The target was a MIP18 family-like domain-containing protein from Chloroflexota.

Target sequence: MSEETRNEQEQSQNTSQVTPEQLAEAIRENLRQVVDPEIGLDLVTLGLIKHILVEENRVEMHMLLTTPFCPYAPWLVQQAKEKIAQVVPDREVHVEVLPEPWDPSMMEDPGLLGFGPGMEW

Starting minibinder sequence: SYSMERRIEELEDRLKRAIREEDEEELERLLEEVRRALRDNPGISESARRRLIRMLIILRLEIGEIMERRAAAQ

Structure prediction before any mutation:
């Protein structure tokens, strides 16, 4: 136990040049490559990404599905994991599908398909 | 292009009626018709494609709602 002569670990130093928030944004952008194969729109455009938590050794991402009976769910989850890992290759990646229902108003631009405020179907 | 526009309008009208009347069989027929229209017509305009995708999403949500209500009632 040598406090005064030993340099602090790198975690006590200034953070890296990339913050967790910047990594989360990079991850979010890379997830635009994950496309719902029936709808033809990506996870970000559909508003399916609820939360990205970037930690030192892991990333946790919470997502929705457009329907509770989505036959592509396991494939979409695996694709999301792969795209997250491209940004943070040395971290554990966890993707969780939340049970709450998706609504078209959650889209990045609901007006793209006519679901925006003041629009009705 | 003109005939696709008319077809989309007809599908949209049928969708509105099927929702209003809670006609599950028609909703299921429409879902399949919209899926086929998207699959069989890859060269349609972007606006037409968006209208078909919009109907697809509405149909999946409406049918899912009916299934959830039926499961909850069991």
């Amino acid at each position: 136990m040598s406090e005064e002569t030993r340099n602090e670990q790198e975690q006590s130093q200034n953070t890296s040049q990339v913050t967790p928030e910047q990594l989360a944004e990079a991850i979010r952008e890379n997830l635009r490559q994950v496309v719902d194969p029936e709808i033809g729109l990506d996870l970000v455009t559909l508003g399916l990404i609820k939360h990205i938590l970037v930690e030192e050794n892991r990333v946790e991402m919470h997502m929705l599905l457009t329907t509770p009976f989505c036959p592509y769910a396991p494939w979409l989850v695996q694709q999301a994991k792969e795209k997250i890992a491209q940004v943070v290759p040395d971290r554990e990646v966890h993707v969780e599908v939340l049970p709450e229902p998706w609504d078209p108003s959650m889209m990045e631009d609901p007006g793209l398909l006519g679901f925006g405020p003041g629009m009705e179907w | 292009s003109y005939s696709m526009e008319r077809r989309i309008e007809e599908l949209e009208d049928r969708l509105k009626r099927a929702i209003r009347e809670e006609d599950e069989e028609e909703l299921e027929r429409l879902l399949e018709e919209v899926r086929r229209a998207l699959r069989d017509n890859p060269g349609i305009s972007e606006s037409a494609r968006r209208r078909l995708i919009r109907m697809l999403i509405i149909l999946r949500l409406e049918i899912g709602e009916i299934m959830e209500r039926r499961a909850a009632a069991q």

All structures and binding effects described here were predicted by computation, and none was measured in the laboratory.

## Variant 1: L56H/R60T

The starting design, as the running best, received L56H/R60T in its third helix. Binder L56 had rested against target E38, while R60 had formed a salt bridge with E38 and a hydrogen bond to T66. The variant was a poorer predicted binder and was set aside. H56 still met E38, but T60 lay against target T67 and kept neither polar interaction. Threonine may have been too short here, although H56 could also have been responsible.

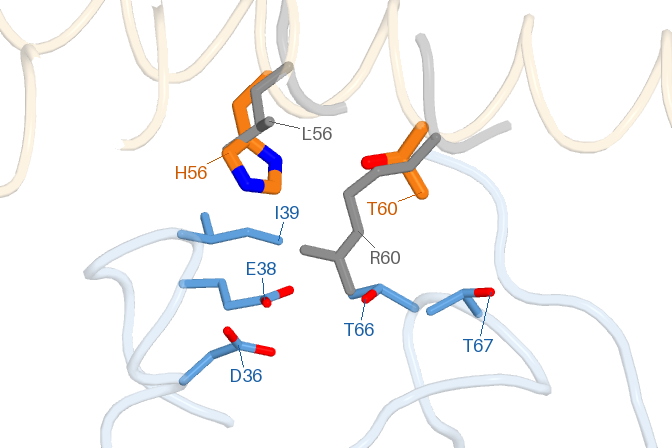
L56H/R60T near target E38, T66 and T67, with old side chains gray, new ones orange and target residues blue. Each close-up shows one of several predicted models, with close polar atoms joined by dashes; some don't hold up in repeat predictions, and the text doesn't count them.

## Variant 2: I58A/E68Q

Binder I58 had nestled against target F115 and W121, whereas E68, further along helix 3, only grazed target P68. With I58A/E68Q, predicted affinity fell steeply, and the pair was discarded. The complex could not be modelled reliably. Alanine probably left too little hydrocarbon against the aromatic rings, though its effect was not separated from that of E68Q.

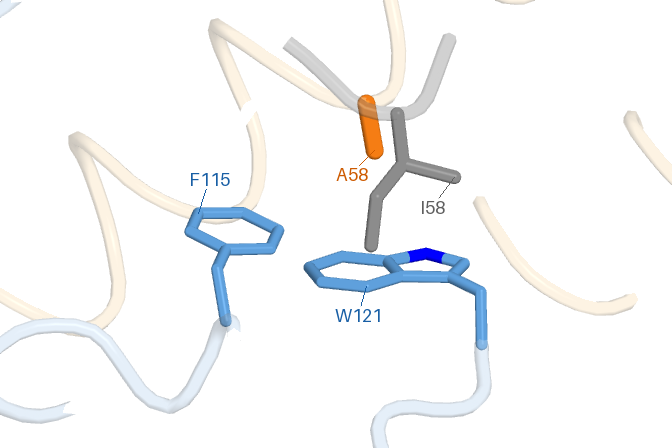
I58A beside target F115 and W121.

## Variant 3: R35K/I58Q/M67F

R35K/I58Q/M67F altered the salt bridge from binder helix 2 to target E38, the isoleucine against F115 and W121, and the methionine against F69. The combination was predicted to be damaging and was dropped. Each new side chain retained its predecessor's partners, so the contacts did not explain the decline. A polar glutamine against aromatic rings was one plausible cost.

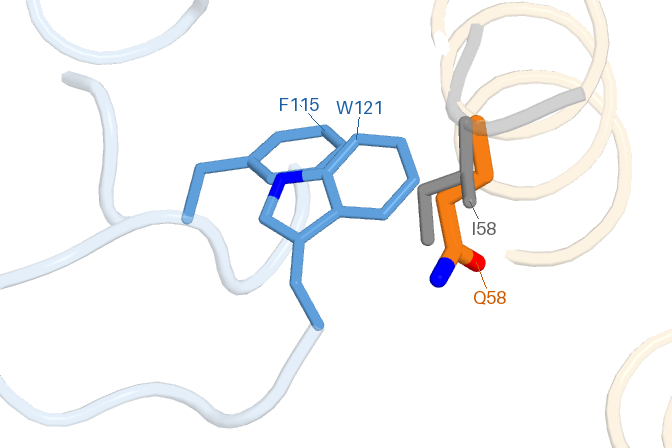
I58Q with target F115 and W121.

## Variant 4: I58F

I58F alone put an aromatic ring in place of the binder isoleucine touching target F115 and W121. Predicted affinity fell, leaving the running best unchanged. No dependable binding arrangement emerged. Since both residues are hydrophobic, the position appeared to select for shape as well, perhaps lacking room for a rigid ring.

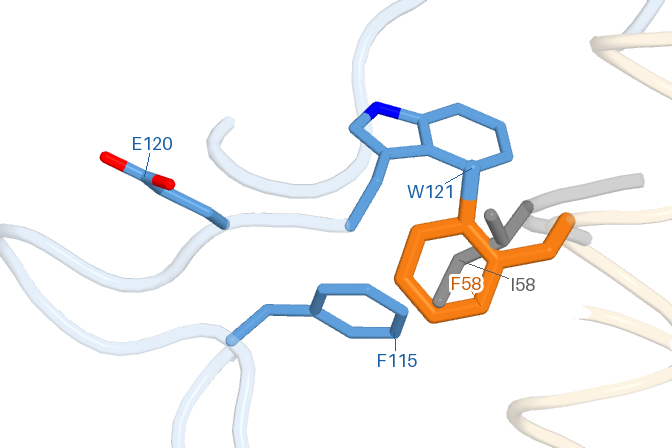
I58F near target F115, E120 and W121.

## Variant 5: R54F

Binder R54, in helix 3, had donated hydrogen bonds to the backbone of target L113 and E120 and lain along L113, F115 and W121. R54F gave a poorer predicted binder and was not kept. The ring contacted target G114 and F115; elsewhere, binder I53 gained target I39 and binder R50 lost target L112. Phenylalanine cannot donate side-chain hydrogen bonds, and its nonpolar contacts apparently did not compensate.

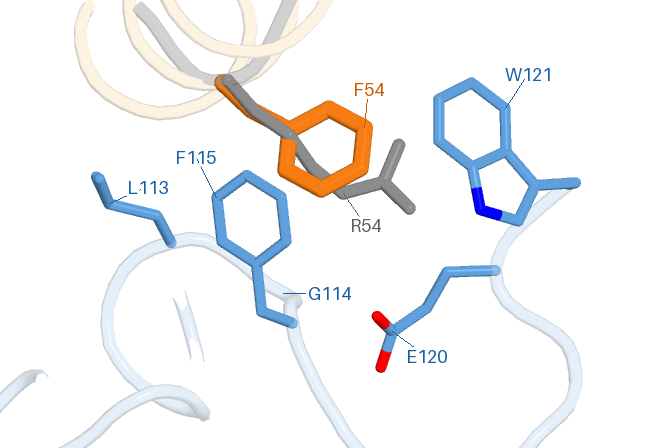
R54F among target L113, G114, F115, E120 and W121.

## Variant 6: R50H/R54N

R50H/R54N shortened both binder R50, which had leaned on target L112 and L113, and R54, the donor to the target backbone. The pair was predicted to be severely damaging and was rejected. Its placement on the target was uncertain. Asparagine can donate hydrogen bonds but probably lacked arginine's reach, and H50 may have added to the loss.

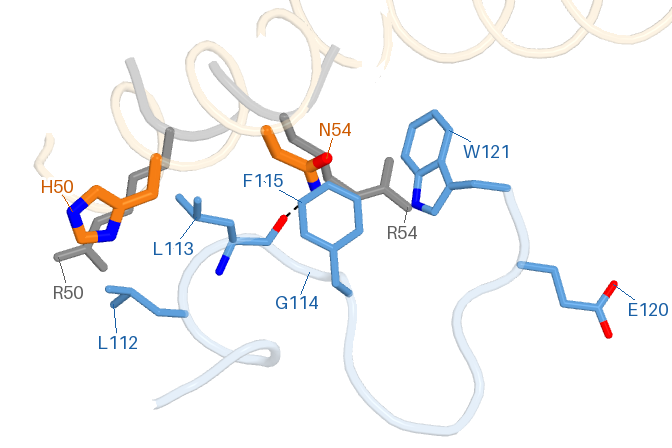
R50H/R54N by target L112, L113, F115 and E120.

## Variant 7: R54T/M67Q/E68Y

R54T/M67Q/E68Y changed the binder's link to the backbone of target L113 and E120, its methionine contact with F69 and its marginal contact with P68. This was a far poorer predicted binder, and it too was dropped. No trustworthy complex was obtained. Losing R54 was a likely contributor, but the three replacements could not be disentangled.

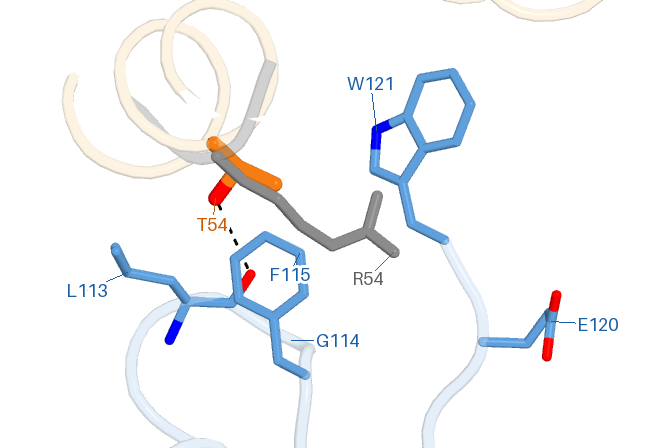
R54T near target L113, F115, E120 and W121.

## Variant 8: R50F

R50F exchanged the binder arginine lying against target L112 and L113 for phenylalanine. It was predicted to be tolerated, without displacing the running best. F50 touched the same leucines. Binder R49 gained a hydrogen bond to the target G40 backbone and I53 reached target L41, while binder L56 lost target E38. Position 50 therefore seemed to supply nonpolar surface, with its charge dispensable.

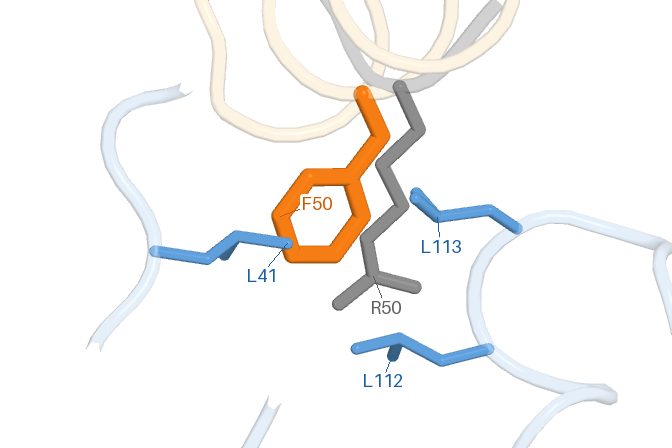
R50F with target L41, L112 and L113.

## Variant 9: R54E

R54E reversed the charge of the binder residue bonded to the backbone of target L113 and E120. Predicted affinity dropped sharply, and the replacement was discarded. The model offered no reliable contacts to inspect. A carboxylate cannot donate hydrogen bonds to backbone carbonyls and might also be repelled by target E120, which could explain why it fared worse than phenylalanine.

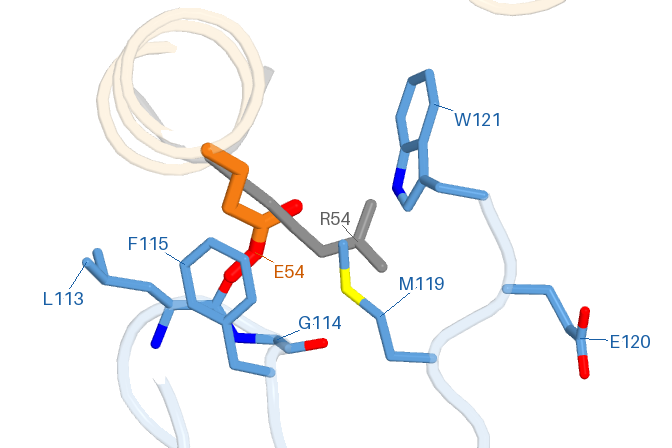
R54E near target L113, G114, F115 and E120.

## Variant 10: I57Y/I58M/R60H

Binder I57 had sat among target I39, W102 and F115, I58 against F115 and W121, and R60 against E38 and T66. I57Y/I58M/R60H was predicted to be highly damaging and was not retained. The binding geometry was left unresolved. Tyrosine may have crowded the hydrophobic site around position 57, but no single replacement could be blamed.

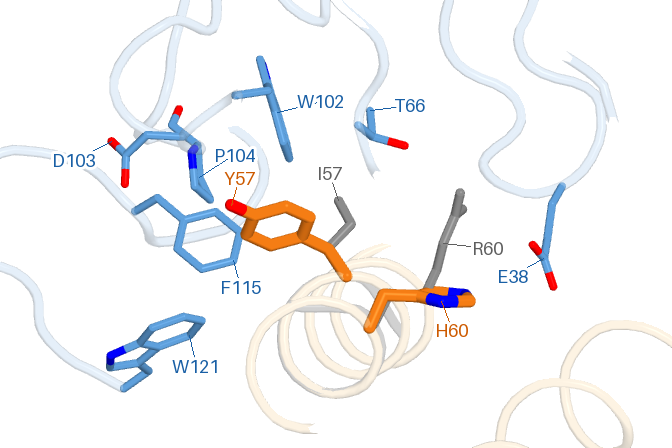
I57Y/R60H, laid onto the earlier design's pose, near target E38, T66, W102 and F115.

## Variant 11: R35K

R35K was next made alone, at the binder residue salt-bridged to target E38. Predicted affinity was essentially unchanged, and the starting design remained the running best. Lysine preserved the bridge, while binder I53 gained target I39 and R54 bonded to the target G114 backbone. The two cations seemed interchangeable, suggesting that the loss in variant 3 came from I58Q, M67F or both.

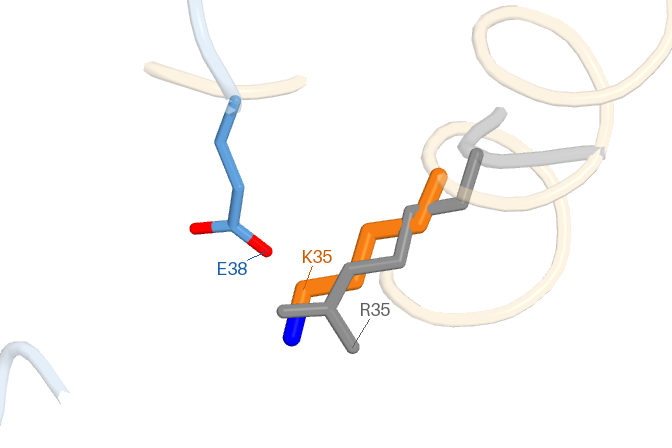
R35K beside target E38.

## Variant 12: R54I/I58N/R60K

R54I/I58N/R60K replaced the binder's donor to the target L113 and E120 backbone, its isoleucine against F115 and W121, and its arginine bonded to E38 and T66. The result, a much poorer predicted binder, was set aside. It could not be positioned with confidence. Removing a donor at 54 while making 58 polar plausibly mismatched both sites, and the part played by K60 was unknown.

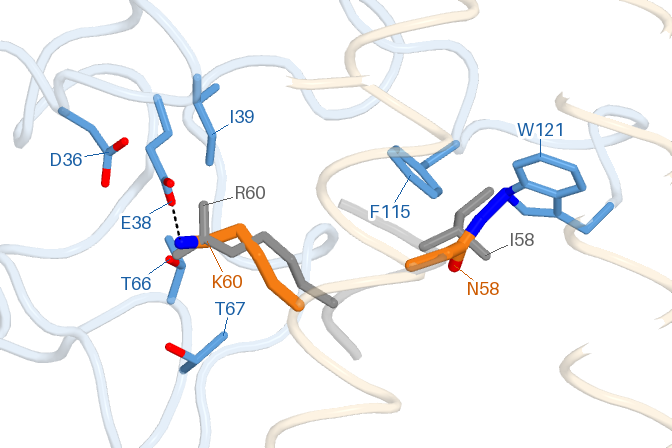
I58N/R60K near target E38, T66, F115 and W121.

## Variant 13: S3A/E5R/R60E

S3A/E5R/R60E combined two helix 1 positions lacking persistent target contact with a charge reversal at binder R60, the partner of target E38 and T66. The set was predicted to be tolerated but was not carried forward. E60 touched target T67 and lay near the like charge of E38, and binder I53 gained target I39. The contacts did not account for this tolerance, which implied that the R60 salt bridge was not essential.

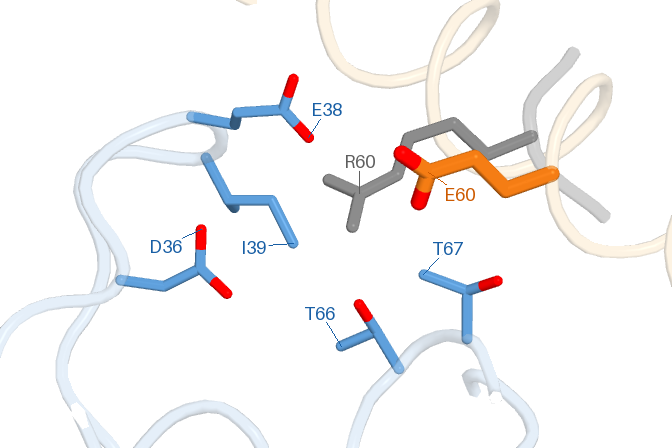
R60E near target D36, E38, T66 and T67.

## Variant 14: R60H

R60H by itself substituted histidine for the binder arginine bonded to target E38 and T66. Predicted affinity rose, and this variant became the running best. H60 fitted against target E38 and I39. Binder I53, R54 and I57 gained contacts with target L41, G114 and M107, respectively, although binder L56 lost E38. The compact ring may have let helix 3 settle more closely. The loss in variant 10 thus probably arose from I57Y, I58M or both.

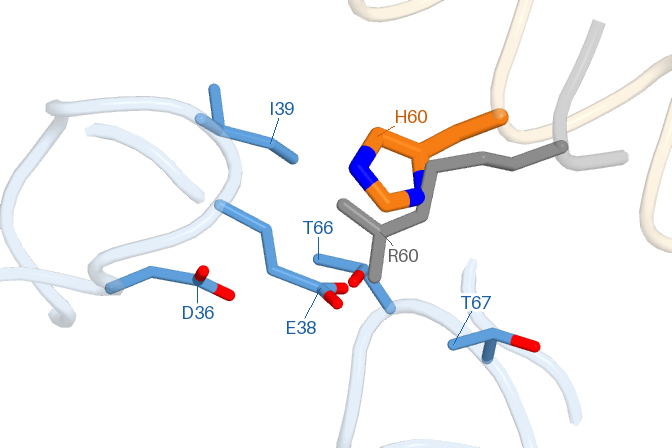
R60H with target E38, I39, T66 and T67.

## Variant 15: R35Q/L61R

In the new running best, binder R35 bridged to target E38, and L61, in helix 3, lay against W102 and P104. R35Q/L61R was predicted to be very damaging and was abandoned. No credible complex was modelled. Forcing a charge against tryptophan and proline was a likely cause, though R35Q also removed a salt bridge.

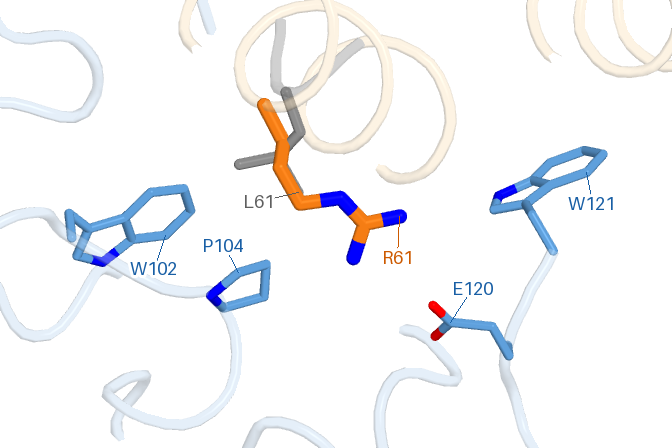
L61R near target W102, P104 and W121.

## Variant 16: R35L/L38K

R35L/L38K moved a positive charge along binder helix 2, from R35, the salt-bridge partner of target E38, to position 38, where leucine had made no lasting target contact. The variant was a better predicted binder and took over as the running best. L35 rested against target E38, and K38 skimmed target E38, I39 and G40. Binder H60 gained a hydrogen bond to E38, while L56 lost target I39. The new bond and nearby lysine may together have outweighed the lost bridge, but neither replacement was tested alone.

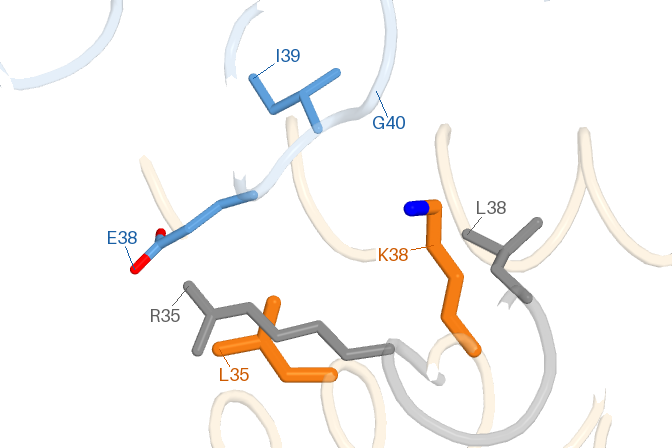
R35L/L38K beside target E38, I39 and G40.

## Variant 17: E25A/M67R

Binder E25, in helix 2, had no consistent target partner, whereas M67 lay against target F69. Predicted affinity fell with E25A/M67R, so neither was retained. R67 still reached F69, and A25 remained out of contact. Methionine's flexible, uncharged chain may have suited the ring better, although an indirect effect of E25A could not be excluded.

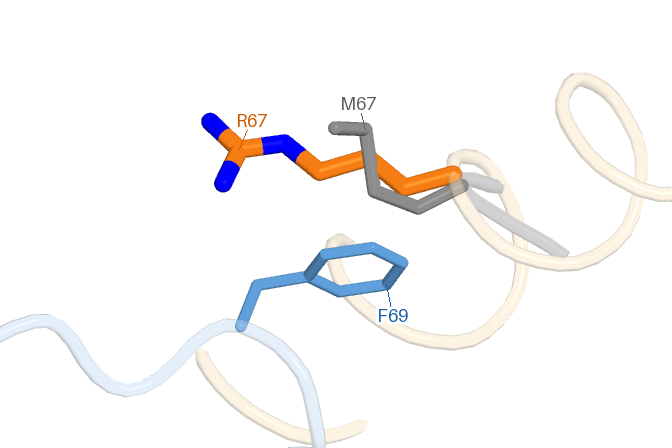
M67R beside target F69.

## Variant 18: R50L/I53A/L56I

R50L/I53A/L56I reshaped one face of binder helix 3. R50 had touched target L113, I53 had touched L41 and L113, and L56 had only brushed E38 and I39. The combination was predicted to be advantageous and became the running best. L50 covered target L112 and L113, A53 met I39 and L113, and I56 engaged I39; binder K38 also settled against target E38. The aliphatic surfaces probably fitted together better, a gain attributable only to the set.

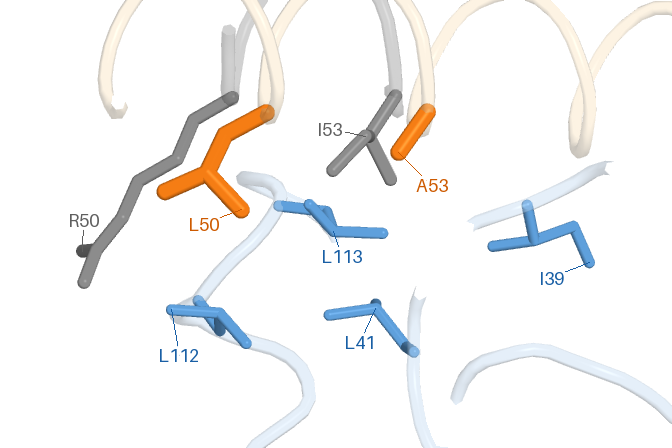
R50L/I53A among target I39, L41, L112 and L113.

## Variant 19: L61Y/E62M

Binder L61 now lay against target P104 and W121, and E62 was hydrogen-bonded to W121. L61Y/E62M yielded a far poorer predicted binder and was rejected. Y61 spread across target D103, P104, M119 and W121, while M62 touched W121 without the hydrogen bond. Binder R54, I57 and H60 gained contacts, but L50 lost target L112, A53 lost L113, and R54 lost its bond to the G114 backbone. Tyrosine may have shifted the helix, and the loss of E62 may also have mattered.

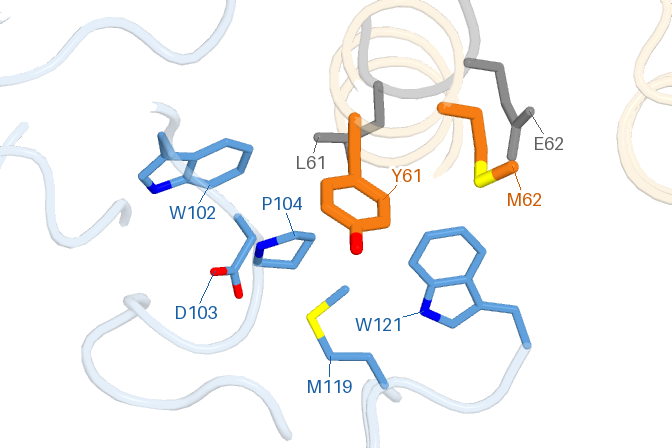
L61Y/E62M near target D103, P104, M119 and W121.

## The resulting design

Variant 18 was the best overall, carrying R35L/L38K/R50L/I53A/L56I/R60H. It was a far better predicted binder than the starting design, and its interface was modelled with confidence.

Final sequence: SYSMERRIEELEDRLKRAIREEDEEELERLLEEVLRAKRDNPGISESARLRLARMIIILHLEIGEIMERRAAAQ

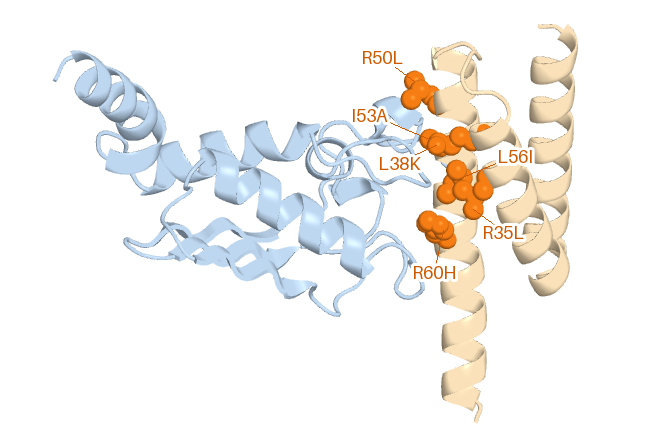
The final complex, with the target pale blue, the binder pale orange and side chains that differ from the start as orange spheres.

## What the target wanted from a binder

The predictions favored a largely aliphatic helix 3, with binder I57 against target I39, W102 and F115, I58 against F115 and W121, and L61 against P104 and W121. Every variant altering these positions was a poorer predicted binder, which argued against aromatic, polar or much smaller residues there, although only I58F was isolated. Nearby, L50, A53 and I56 jointly suited target I39, L112 and L113, and position 50 also accepted phenylalanine. Methionine remained the preferred partner for target F69, on evidence from combined replacements only.

Among polar contacts, the predictions favored the long donor R54, finally bonded to the backbone of target L113 and G114; shorter, nonpolar and acidic substitutes all appeared in variants of lower predicted affinity. Histidine was preferred at 60, bonded to target E38 and T66, and binder E62 supplied a hydrogen bond to W121. Target E38 needed no salt bridge in the final model, where binder L35 and K38 lay against it and K38 bonded to the target P37 backbone. Overall, the predictions favored close nonpolar fit and well-placed hydrogen bonds over added bulk or charge pairing.